# Fitting a minibinder to a bacterial STAS/SEC14 domain

A phenylalanine sits in a loop of this bacterial STAS/SEC14 domain-containing protein, offering a flat, greasy ring to a would-be partner. Our prospective partner is a 66-residue minibinder with three helices.

The target: MKKDISKITILDNEFVAIWYYPDKKIVHHQFHKFLHGKVLREALSEGTKALQKYGAHKWLSDDRENSAIPKDDQEWSDTNWFPQTKAAGWKYWAIVQPESVIGQLNITRIARKRVEQGVITKFFSDPEEAMAWLEGQPDD

The starting binder: MLEKLYKEFKELIKKYIPYLTDGQKEYFKNALDIYEKMIGDDGEPTLEYFMRIIDELFDVIAKRQQ

Folding the sequences together gives this model.
């Protein structure tokens, strides 16, 4: 069925779900609750592997239930994960913004840095609008 | 925004208080009191200070969940 091909589950646990949409070439994560350390780093790394494996450039972050992450994980993300993910081809980032002010401030701090580093980034309140915007971006 | 951020910080402490040591409870309670007195202050240093304390709370939570 076409529906079975439209969405690949990369990871699905109590902390996070990650999907890949082959027809859209989008990596999509959704945090369910606070996560950190190995769980966070493995999840982000699996998304990076999907970008590389499928030649994709688009990432949808559903951060509505997100909060801040510990400083060590932020430093790992900045110094380890982002260089690898940029090299894997990441270009477009759609962010469905957190409901909480804490989450909003945290993701804004991160997004400013990624914009300076060349990631084309946009915030949304509606995940369907975020998906549509990503679909409208170049695939290359 | 500062008032909503204060409420969220307070609720976060309340949620994780069973996982805090007595010293940590006192530390974060004092931080909450200081922030309550600073709510009328619109400066960026106030936001930066508050977010640093929130970052510390998440560091504590992460260690307890290991």
């Amino acid at each position: 069925m076409k529906k079975d091909i439209s969405k690949i589950t990369i990871l699905d646990n109590e902390f996070v779900a990650i999907w890949y949409y082959p027809d859209k070439k989008i990596v999509h994560h959704q945090f369910h609750k606070f996560l950190h350390g190995k769980v966070l780093r493995e999840a982000l790394s699996e998304g990076t592997k999907a970008l590389q494996k499928y030649g994709a450039h688009k990432w949808l972050s559903d951060d509505r239930e997100n909060s801040a992450i510990p400083k060590d994980d932020q430093e790992w993300s900045d110094t380890n994960w982002f260089p690898q993910t940029k090299a894997a081809g990441w270009k477009y980032w759609a962010i469905v913004q957190p409901e909480s002010v804490i989450g909003q401030l945290n993701i804004t701090r991160i997004a400013r840095k990624r914009v300076e580093q060349g990631v084309i980034t946009k915030f949304f309140s509606d995940p369907e609008e975020a998906m549509a915007w990503l679909e409208g971006q170049p695939d290359d | 925004m500062l008032e909503k951020l204060y409420k969220e910080f307070k609720e976060l402490i309340k949620k994780y208080i069973p996982y805090l040591t007595d010293g940590q409870k006192e530390y974060f309670k004092n931080a909450l009191d200081i922030y309550e007195k600073m709510i009328g202050d619109d400066g960026e240093p106030t936001l930066e200070y508050f977010m640093r304390i929130i970052d510390e709370l998440f560091d504590v939570i992460a260690k307890r969940q290991q």

Structures and outcomes here are all computed, not measured: each change in binding reflects how a model judges the predicted interface. Every candidate makes a few swaps in the current lead, the best binder so far, and is compared with it. We begin with a design that the model cannot place reliably on the target.

## 1. Asp55Gly + Phe58Tyr + Ile61Leu + Ala62Val

All four positions lie in the binder's third helix, with no dependable contacts yet. What do the swaps do to predicted affinity?

They lower it, and the placement stays uncertain. Glycine tends to destabilize helices, but no contacts are available to explain the loss.

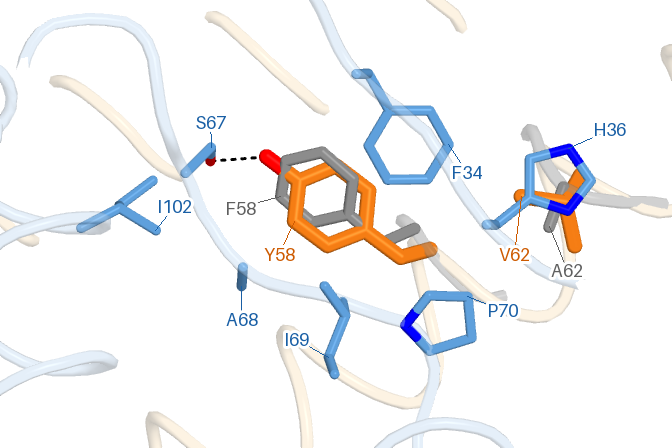
Phe58Tyr + Ala62Val near target Phe34, His36 and Pro70, with old side chains gray, new ones orange and target residues blue. Only one of the repeated predictions is pictured each time, with dashes for its possible hydrogen bonds; the discussion ignores those that don't recur across predictions.

## 2. Asp55Ser + Ile61Met

Here the third helix trades an acid for a small polar residue, and a branched side chain for a flexible one. Before we order it, does this hurt binding?

Yes, predicted binding suffers. The binder still finds no convincing position, so the cause is unclear.

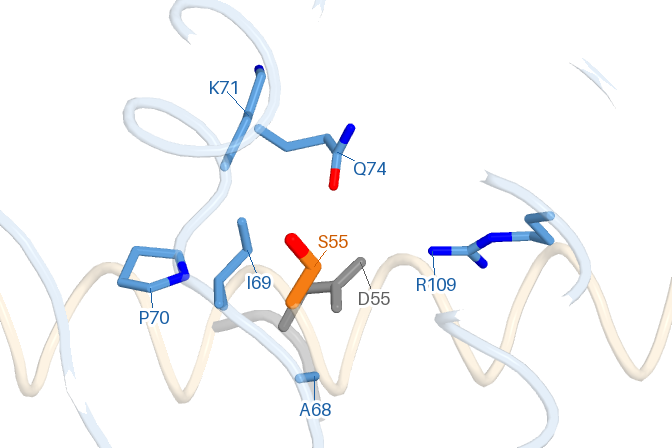
Asp55Ser near target Lys71 and Arg109.

## 3. Met51Lys + Gln65Glu

Two neutral residues in the same helix, neither with an established partner, become charged. In what direction, if any, does modelled binding move?

Downward, again without a reliable complex to inspect. The starting design remains the current lead.

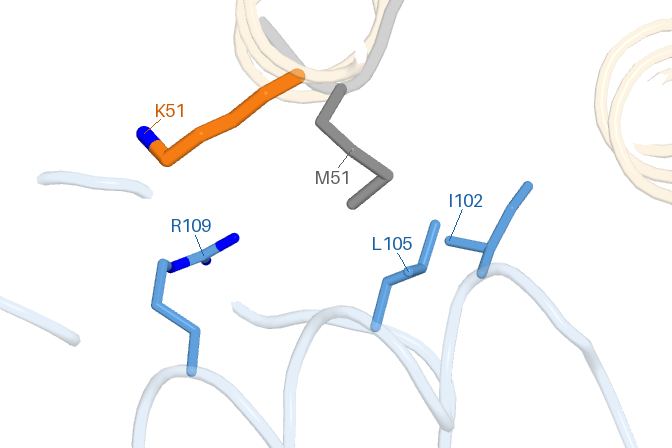
Met51Lys near target Ile102, Leu105 and Arg109.

## 4. Asp33Lys + Asp59Ser + Val60Ile

The binder gives up an acid in each of its second and third helices and enlarges a valine, all without known contacts. Is this a stronger or a weaker candidate?

Stronger, the prediction says, and it becomes the current lead. The binder now docks convincingly. Ser59 grazes the target's Pro70 and Lys71, while Lys33 and Ile60 make no lasting contact. So little touching hardly explains the gain; reduced negative charge or better internal packing may contribute.

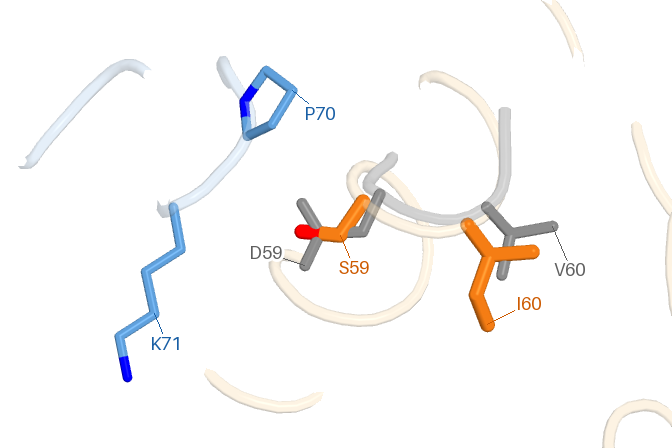
Asp59Ser + Val60Ile near target Pro70 and Lys71.

## 5. Glu3Arg + Lys4Gln + Arg52Lys

In the binder's first helix, Lys4 rests against the target's Val101. Glu3 and Arg52 have no regular partners. What happens to predicted affinity?

It is essentially unchanged, and the swaps are not kept. Gln4 still rests on Val101, suggesting that this contact needs the side chain's carbon stem more than its charge. Arg3 and Lys52 stay unengaged.

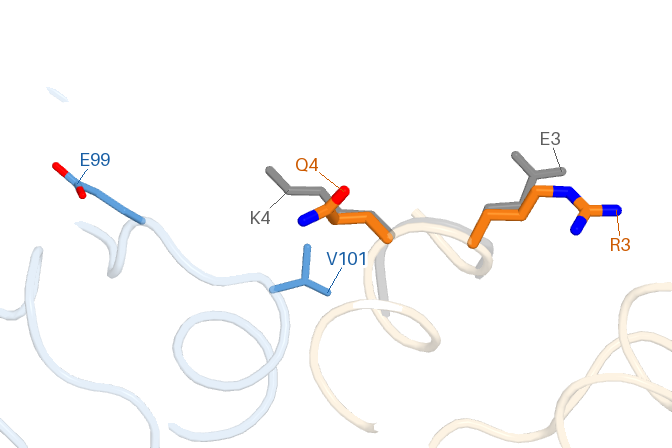
Lys4Gln + Glu3Arg near target Glu99 and Val101.

## 6. Lys4Met + Glu8His + Phe9Trp + Ser59Asn

The binder's Glu8 nestles against target residues Ser100, Val101 and Ile102, hydrogen-bonding to the backbone of the last two. Lys4 meets Val101, Phe9 brushes Ile102, and Ser59 skims Pro70 and Lys71. Does this set hurt binding?

Yes, badly, in the model, which can no longer place the binder. Glu8 is a natural suspect: a carboxylate suits the exposed backbone NH groups at the start of a target helix, and histidine is a poor substitute. The other swaps may share the blame.

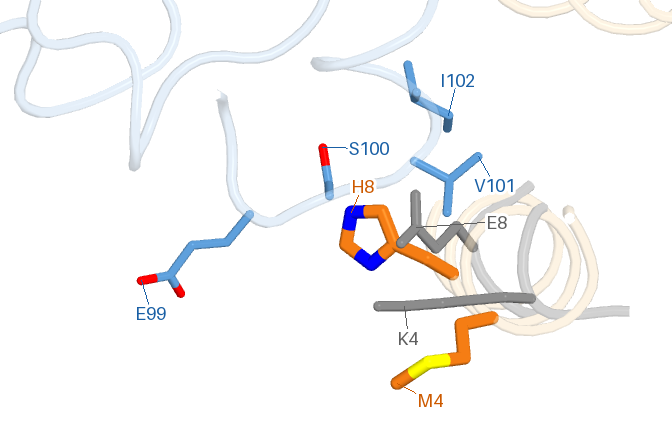
Glu8His + Lys4Met, overlaid on the earlier pose, near target Ser100, Val101 and Ile102.

## 7. Phe9Leu + Ala62Tyr + Gln65Thr

The binder's Ala62 tucks against the target's His36 and Pro70, Gln65 lies on Phe34, and Phe9 just reaches Ile102. Which way does predicted binding go?

Sharply downward, with no dependable docking left. A tyrosine may simply be too large for the space that alanine occupies.

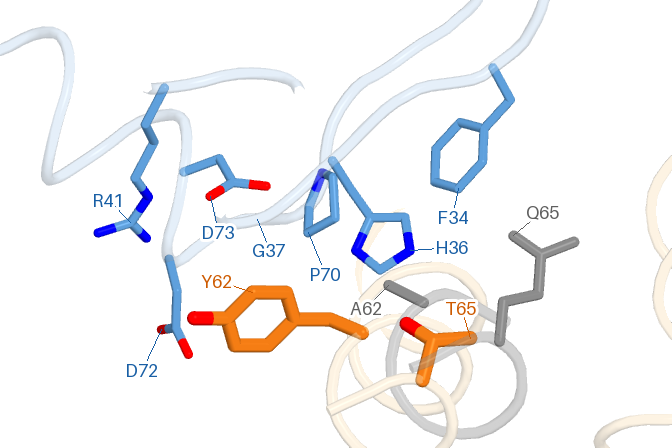
Ala62Tyr + Gln65Thr near target Phe34, His36 and Pro70.

## 8. Glu8Asn + Ile61Arg

Glu8 holds the target backbone at Val101 and Ile102, while the binder's Ile61 leans on the Phe34 ring. Stronger or weaker?

Much weaker, by prediction, and the placement dissolves. Asparagine is shorter than glutamate and uncharged, and arginine puts a charge into a greasy contact. Either could be responsible.

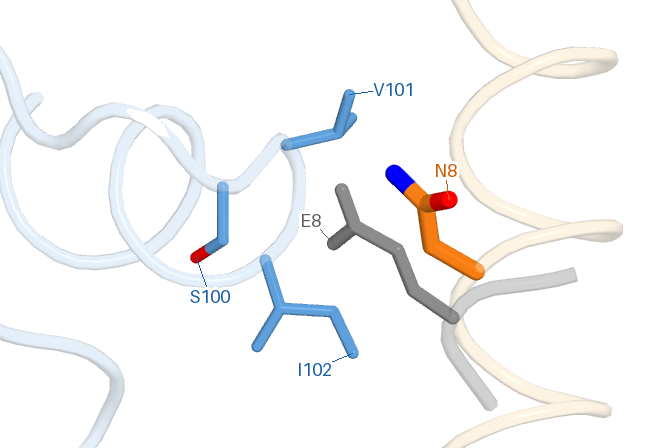
Glu8Asn near target Ser100, Val101 and Ile102.

## 9. Asp55Glu + Phe58Gln + Ile61Leu + Ala62Gly

Asp55 forms a salt bridge with the target's Arg109. Phe58 covers target Phe34, Ser67 and Ala68; Ile61 also meets Phe34, and Ala62 meets His36 and Pro70. What does this do to computed affinity?

It lowers it steeply, leaving no trustworthy complex. Glutamine and glycine both remove nonpolar surface, which probably weakens the grip on the target's loops.

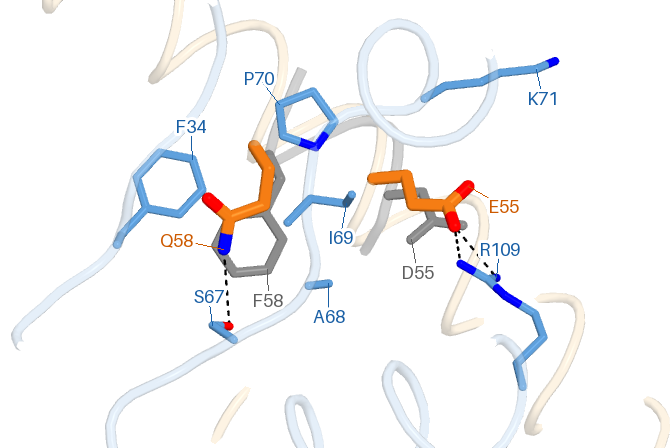
Phe58Gln + Asp55Glu near target Phe34, Ala68 and Arg109.

## 10. Glu36Lys + Ile53Ala + Phe58Ile + Arg64Lys

Of these binder residues, only Phe58 engages the target, at Phe34, Ser67 and Ala68. Would binding suffer if we ordered this one?

No, it is predicted to be about neutral, and the current lead stands. Ile58 contacts target Phe34, Ala68 and Pro70, and the binder's Asp55 gains a contact with Lys71. Position 58 apparently can do without a ring.

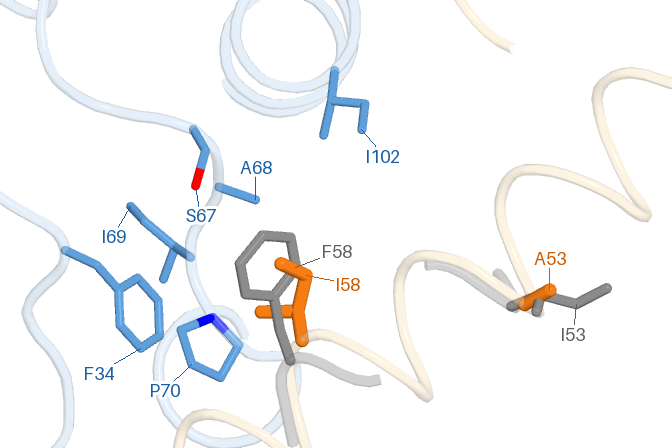
Phe58Ile + Ile53Ala near target Phe34, Ala68 and Pro70.

## 11. Leu5Lys + Met51Leu + Asp55Glu

The binder's Leu5 sits among the target's Val101, Ile102 and Leu105. Met51 lies against Leu105 and Asn106, and Asp55 pairs with Arg109. In what direction does modelled binding move?

Far downward, and the docking becomes unreliable. Burying lysine among three hydrophobic side chains is likely costly, though the other swaps also disturb contacts.

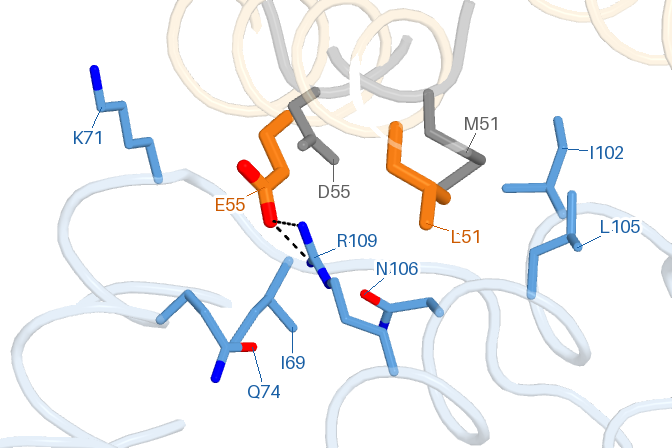
Met51Leu + Asp55Glu near target Leu105, Asn106 and Arg109.

## 12. Lys4Arg + Met51Phe + Phe58His + Ile61Trp

Lys4 touches the target's Val101, Met51 touches Leu105 and Asn106, and both Phe58 and Ile61 press on Phe34. Is the variant stronger or weaker?

Far weaker, it seems, with no settled position in the prediction. Bulky rings at 51 and 61 may crowd the interface, and histidine makes position 58 more polar.

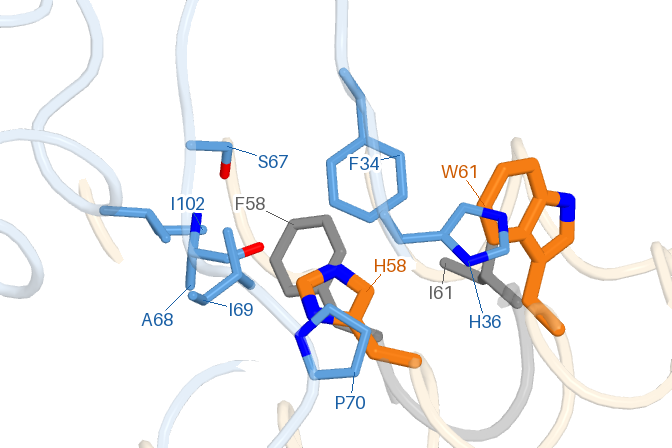
Phe58His + Ile61Trp near target Phe34, His36 and Pro70.

## 13. Lys29Phe + Tyr35Phe + Gly43Ser

Lys29 and Tyr35 belong to the binder's second helix, and Gly43 to the following loop. None consistently touches the target. What do the swaps do to predicted affinity?

They raise it, giving a new current lead. The new residues also stay off the target, but the binder's Met51 now reaches Ile102. A subtle adjustment of the helical bundle could be the reason.

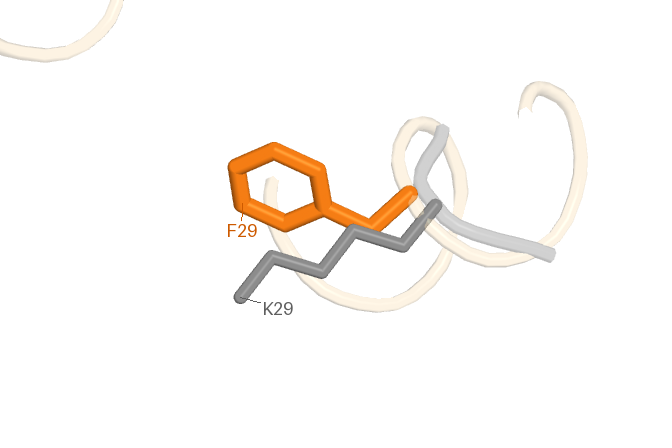
Lys29Phe, with no target residue close enough to draw.

## 14. Lys4Gln + Phe58Ile

In the current lead, Lys4 meets the target's Val101, and Phe58 meets Phe34 and Ala68. Does this pair hurt binding?

No, it is predicted to help, and both swaps carry forward. Gln4 keeps Val101, Ile58 spans Phe34 and Pro70, and the binder's Met1 picks up Leu105. The smaller isoleucine may let the binder seat more closely. Both swaps appeared earlier in neutral candidates, so the benefit may depend on their company.

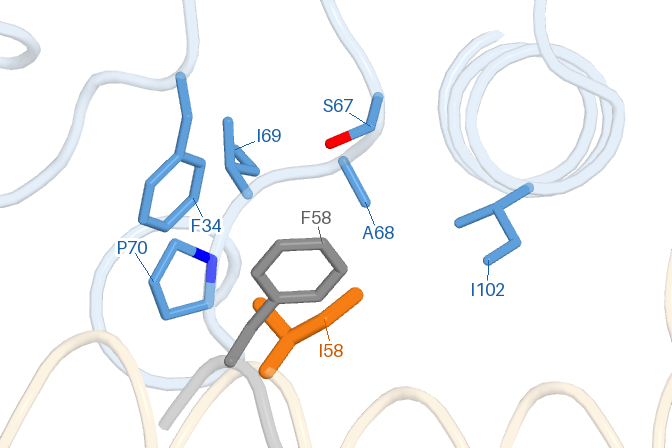
Phe58Ile near target Phe34, Ala68 and Pro70.

## 15. Glu3Arg + Ile39Leu + Leu47Ile + Phe50His

These positions fall in the binder's first helix, a loop and the third helix, and none has a persistent target contact. Which way does computed binding move?

Upward, and all four are kept. Only Ile47 reaches the target, settling on Leu105. Wider coverage of that hydrophobic patch plausibly helps, although its effect cannot be separated from the rest.

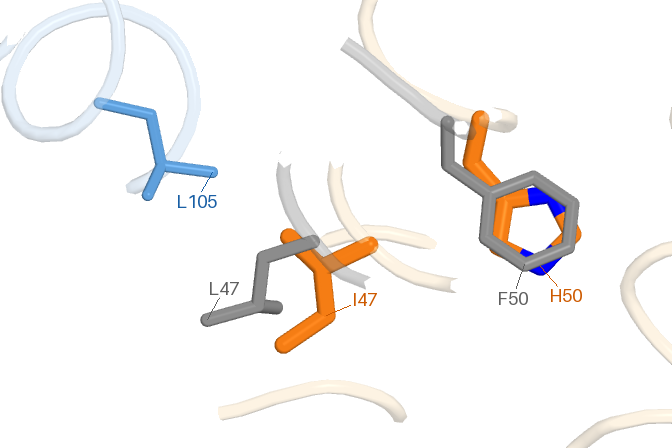
Leu47Ile + Phe50His near target Leu105.

## 16. Leu5Ala + Met51Val + Asp55Val

Leu5 contacts the target's Val101, Ile102 and Leu105, Met51 adds to the Leu105 contact, and Asp55 bridges to Arg109. Stronger or weaker?

Much weaker in the model, though it still docks. Ala5 reaches only Val101, Val51 touches Leu105 and Arg109, and Val55 lies against Pro70 and Lys71. The binder's Glu48 takes over the Arg109 salt bridge, and Ser59 packs against Pro70. These new contacts apparently cannot repay the losses, which include much of position 5's hydrophobic packing.

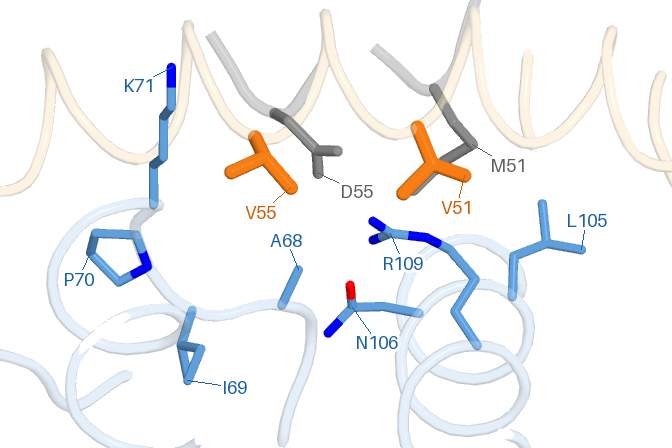
Asp55Val + Met51Val near target Pro70, Lys71, Leu105 and Arg109.

## 17. Glu8Asn + Ile58Trp

Glu8 hydrogen-bonds to the target backbone at Val101 and Ile102, and Ile58 fits against Phe34 and Pro70. What happens to predicted affinity?

It plunges, and the model loses the placement. Tryptophan may overfill its spot, but every candidate that replaces Glu8 has fared this way, which also implicates the lost carboxylate.

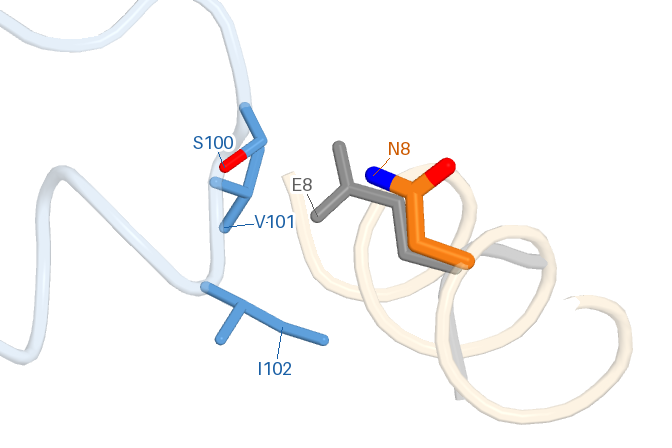
Glu8Asn, overlaid on the earlier pose, near target Ser100, Val101 and Ile102.

## 18. Pro18Ser + Gly23Asp

Pro18 in the binder's first helix and Gly23 in its second both sit clear of the target. Before ordering, should we expect binding to suffer?

No, the prediction improves, and this becomes the current lead. Neither new residue touches the target, so contacts offer no explanation. Proline and glycine often unsettle helices, and replacing them may steady the fold.

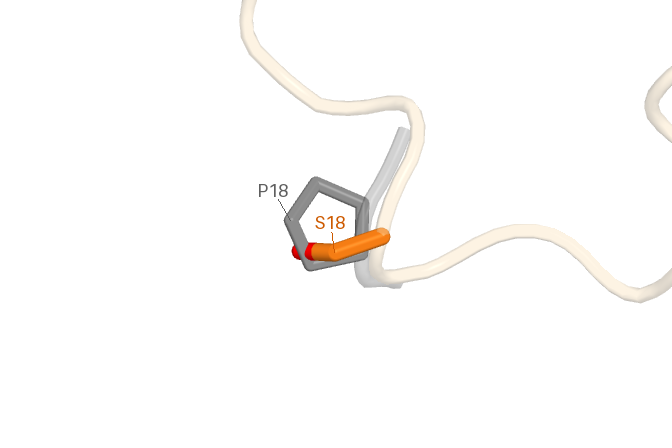
Pro18Ser, with no target residue near enough to show.

## 19. Met51Leu + Gln65Phe

Met51 rests on the target's Leu105, and Gln65 now hydrogen-bonds to His36. In what direction does modelled binding move?

Steeply downward. Leu51 keeps the Leu105 contact, but Phe65 only skims His36 and cannot form the side-chain hydrogen bond. That loss is the visible suspect, though leucine may also fit less well than methionine.

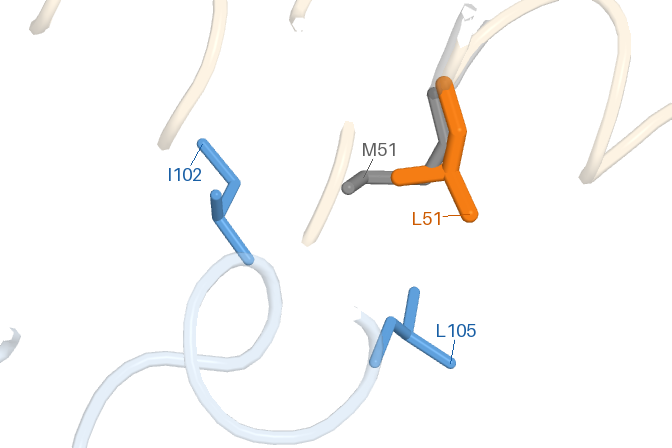
Met51Leu near target Ile102 and Leu105.

## What this target wants

Candidate 18 is the best overall, combining the swaps from candidates 4, 13, 14, 15 and 18. It has a confidently modelled interface and is predicted to bind far better than the start.

Its sequence: MLRQLYKEFKELIKKYISYLTDDQKEYFFNALKIFEKMLGDDSEPTIEYHMRIIDELISIIAKRQQ

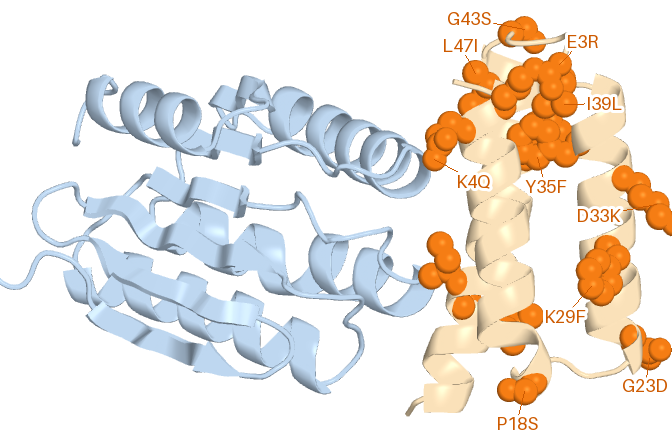
The final complex, with the target pale blue, the binder pale orange and side chains changed from the start as orange spheres.

The predictions favor covering two hydrophobic patches. The target's Val101, Ile102 and Leu105 take aliphatic side chains: the binder's Leu5 touches all three, supported by Met1, Ile47, Met51, Ile54 and the stem of Gln4. The target's Phe34 and Pro70 suit compact nonpolar residues, supplied by Ile58, Ile61 and a small Ala62.

Around these patches, the modelled complex relies on well-placed polar groups. The binder's Glu8 grips the target backbone at Val101 and Ile102, Asp55 pairs with Arg109, Glu44 pairs with Arg112, and Gln65 and Gln66 hydrogen-bond to His36.

Since swaps always came in groups, lessons about single positions are inferences. Still, the predictions argue against replacing Glu8, Met51, Asp55 or Gln65, shrinking or charging Leu5, making position 58 polar, or putting tryptophan at 58 or 61 or tyrosine at 62. They also favor attention to the binder's scaffold, because several gains come from residues that never settle against the target.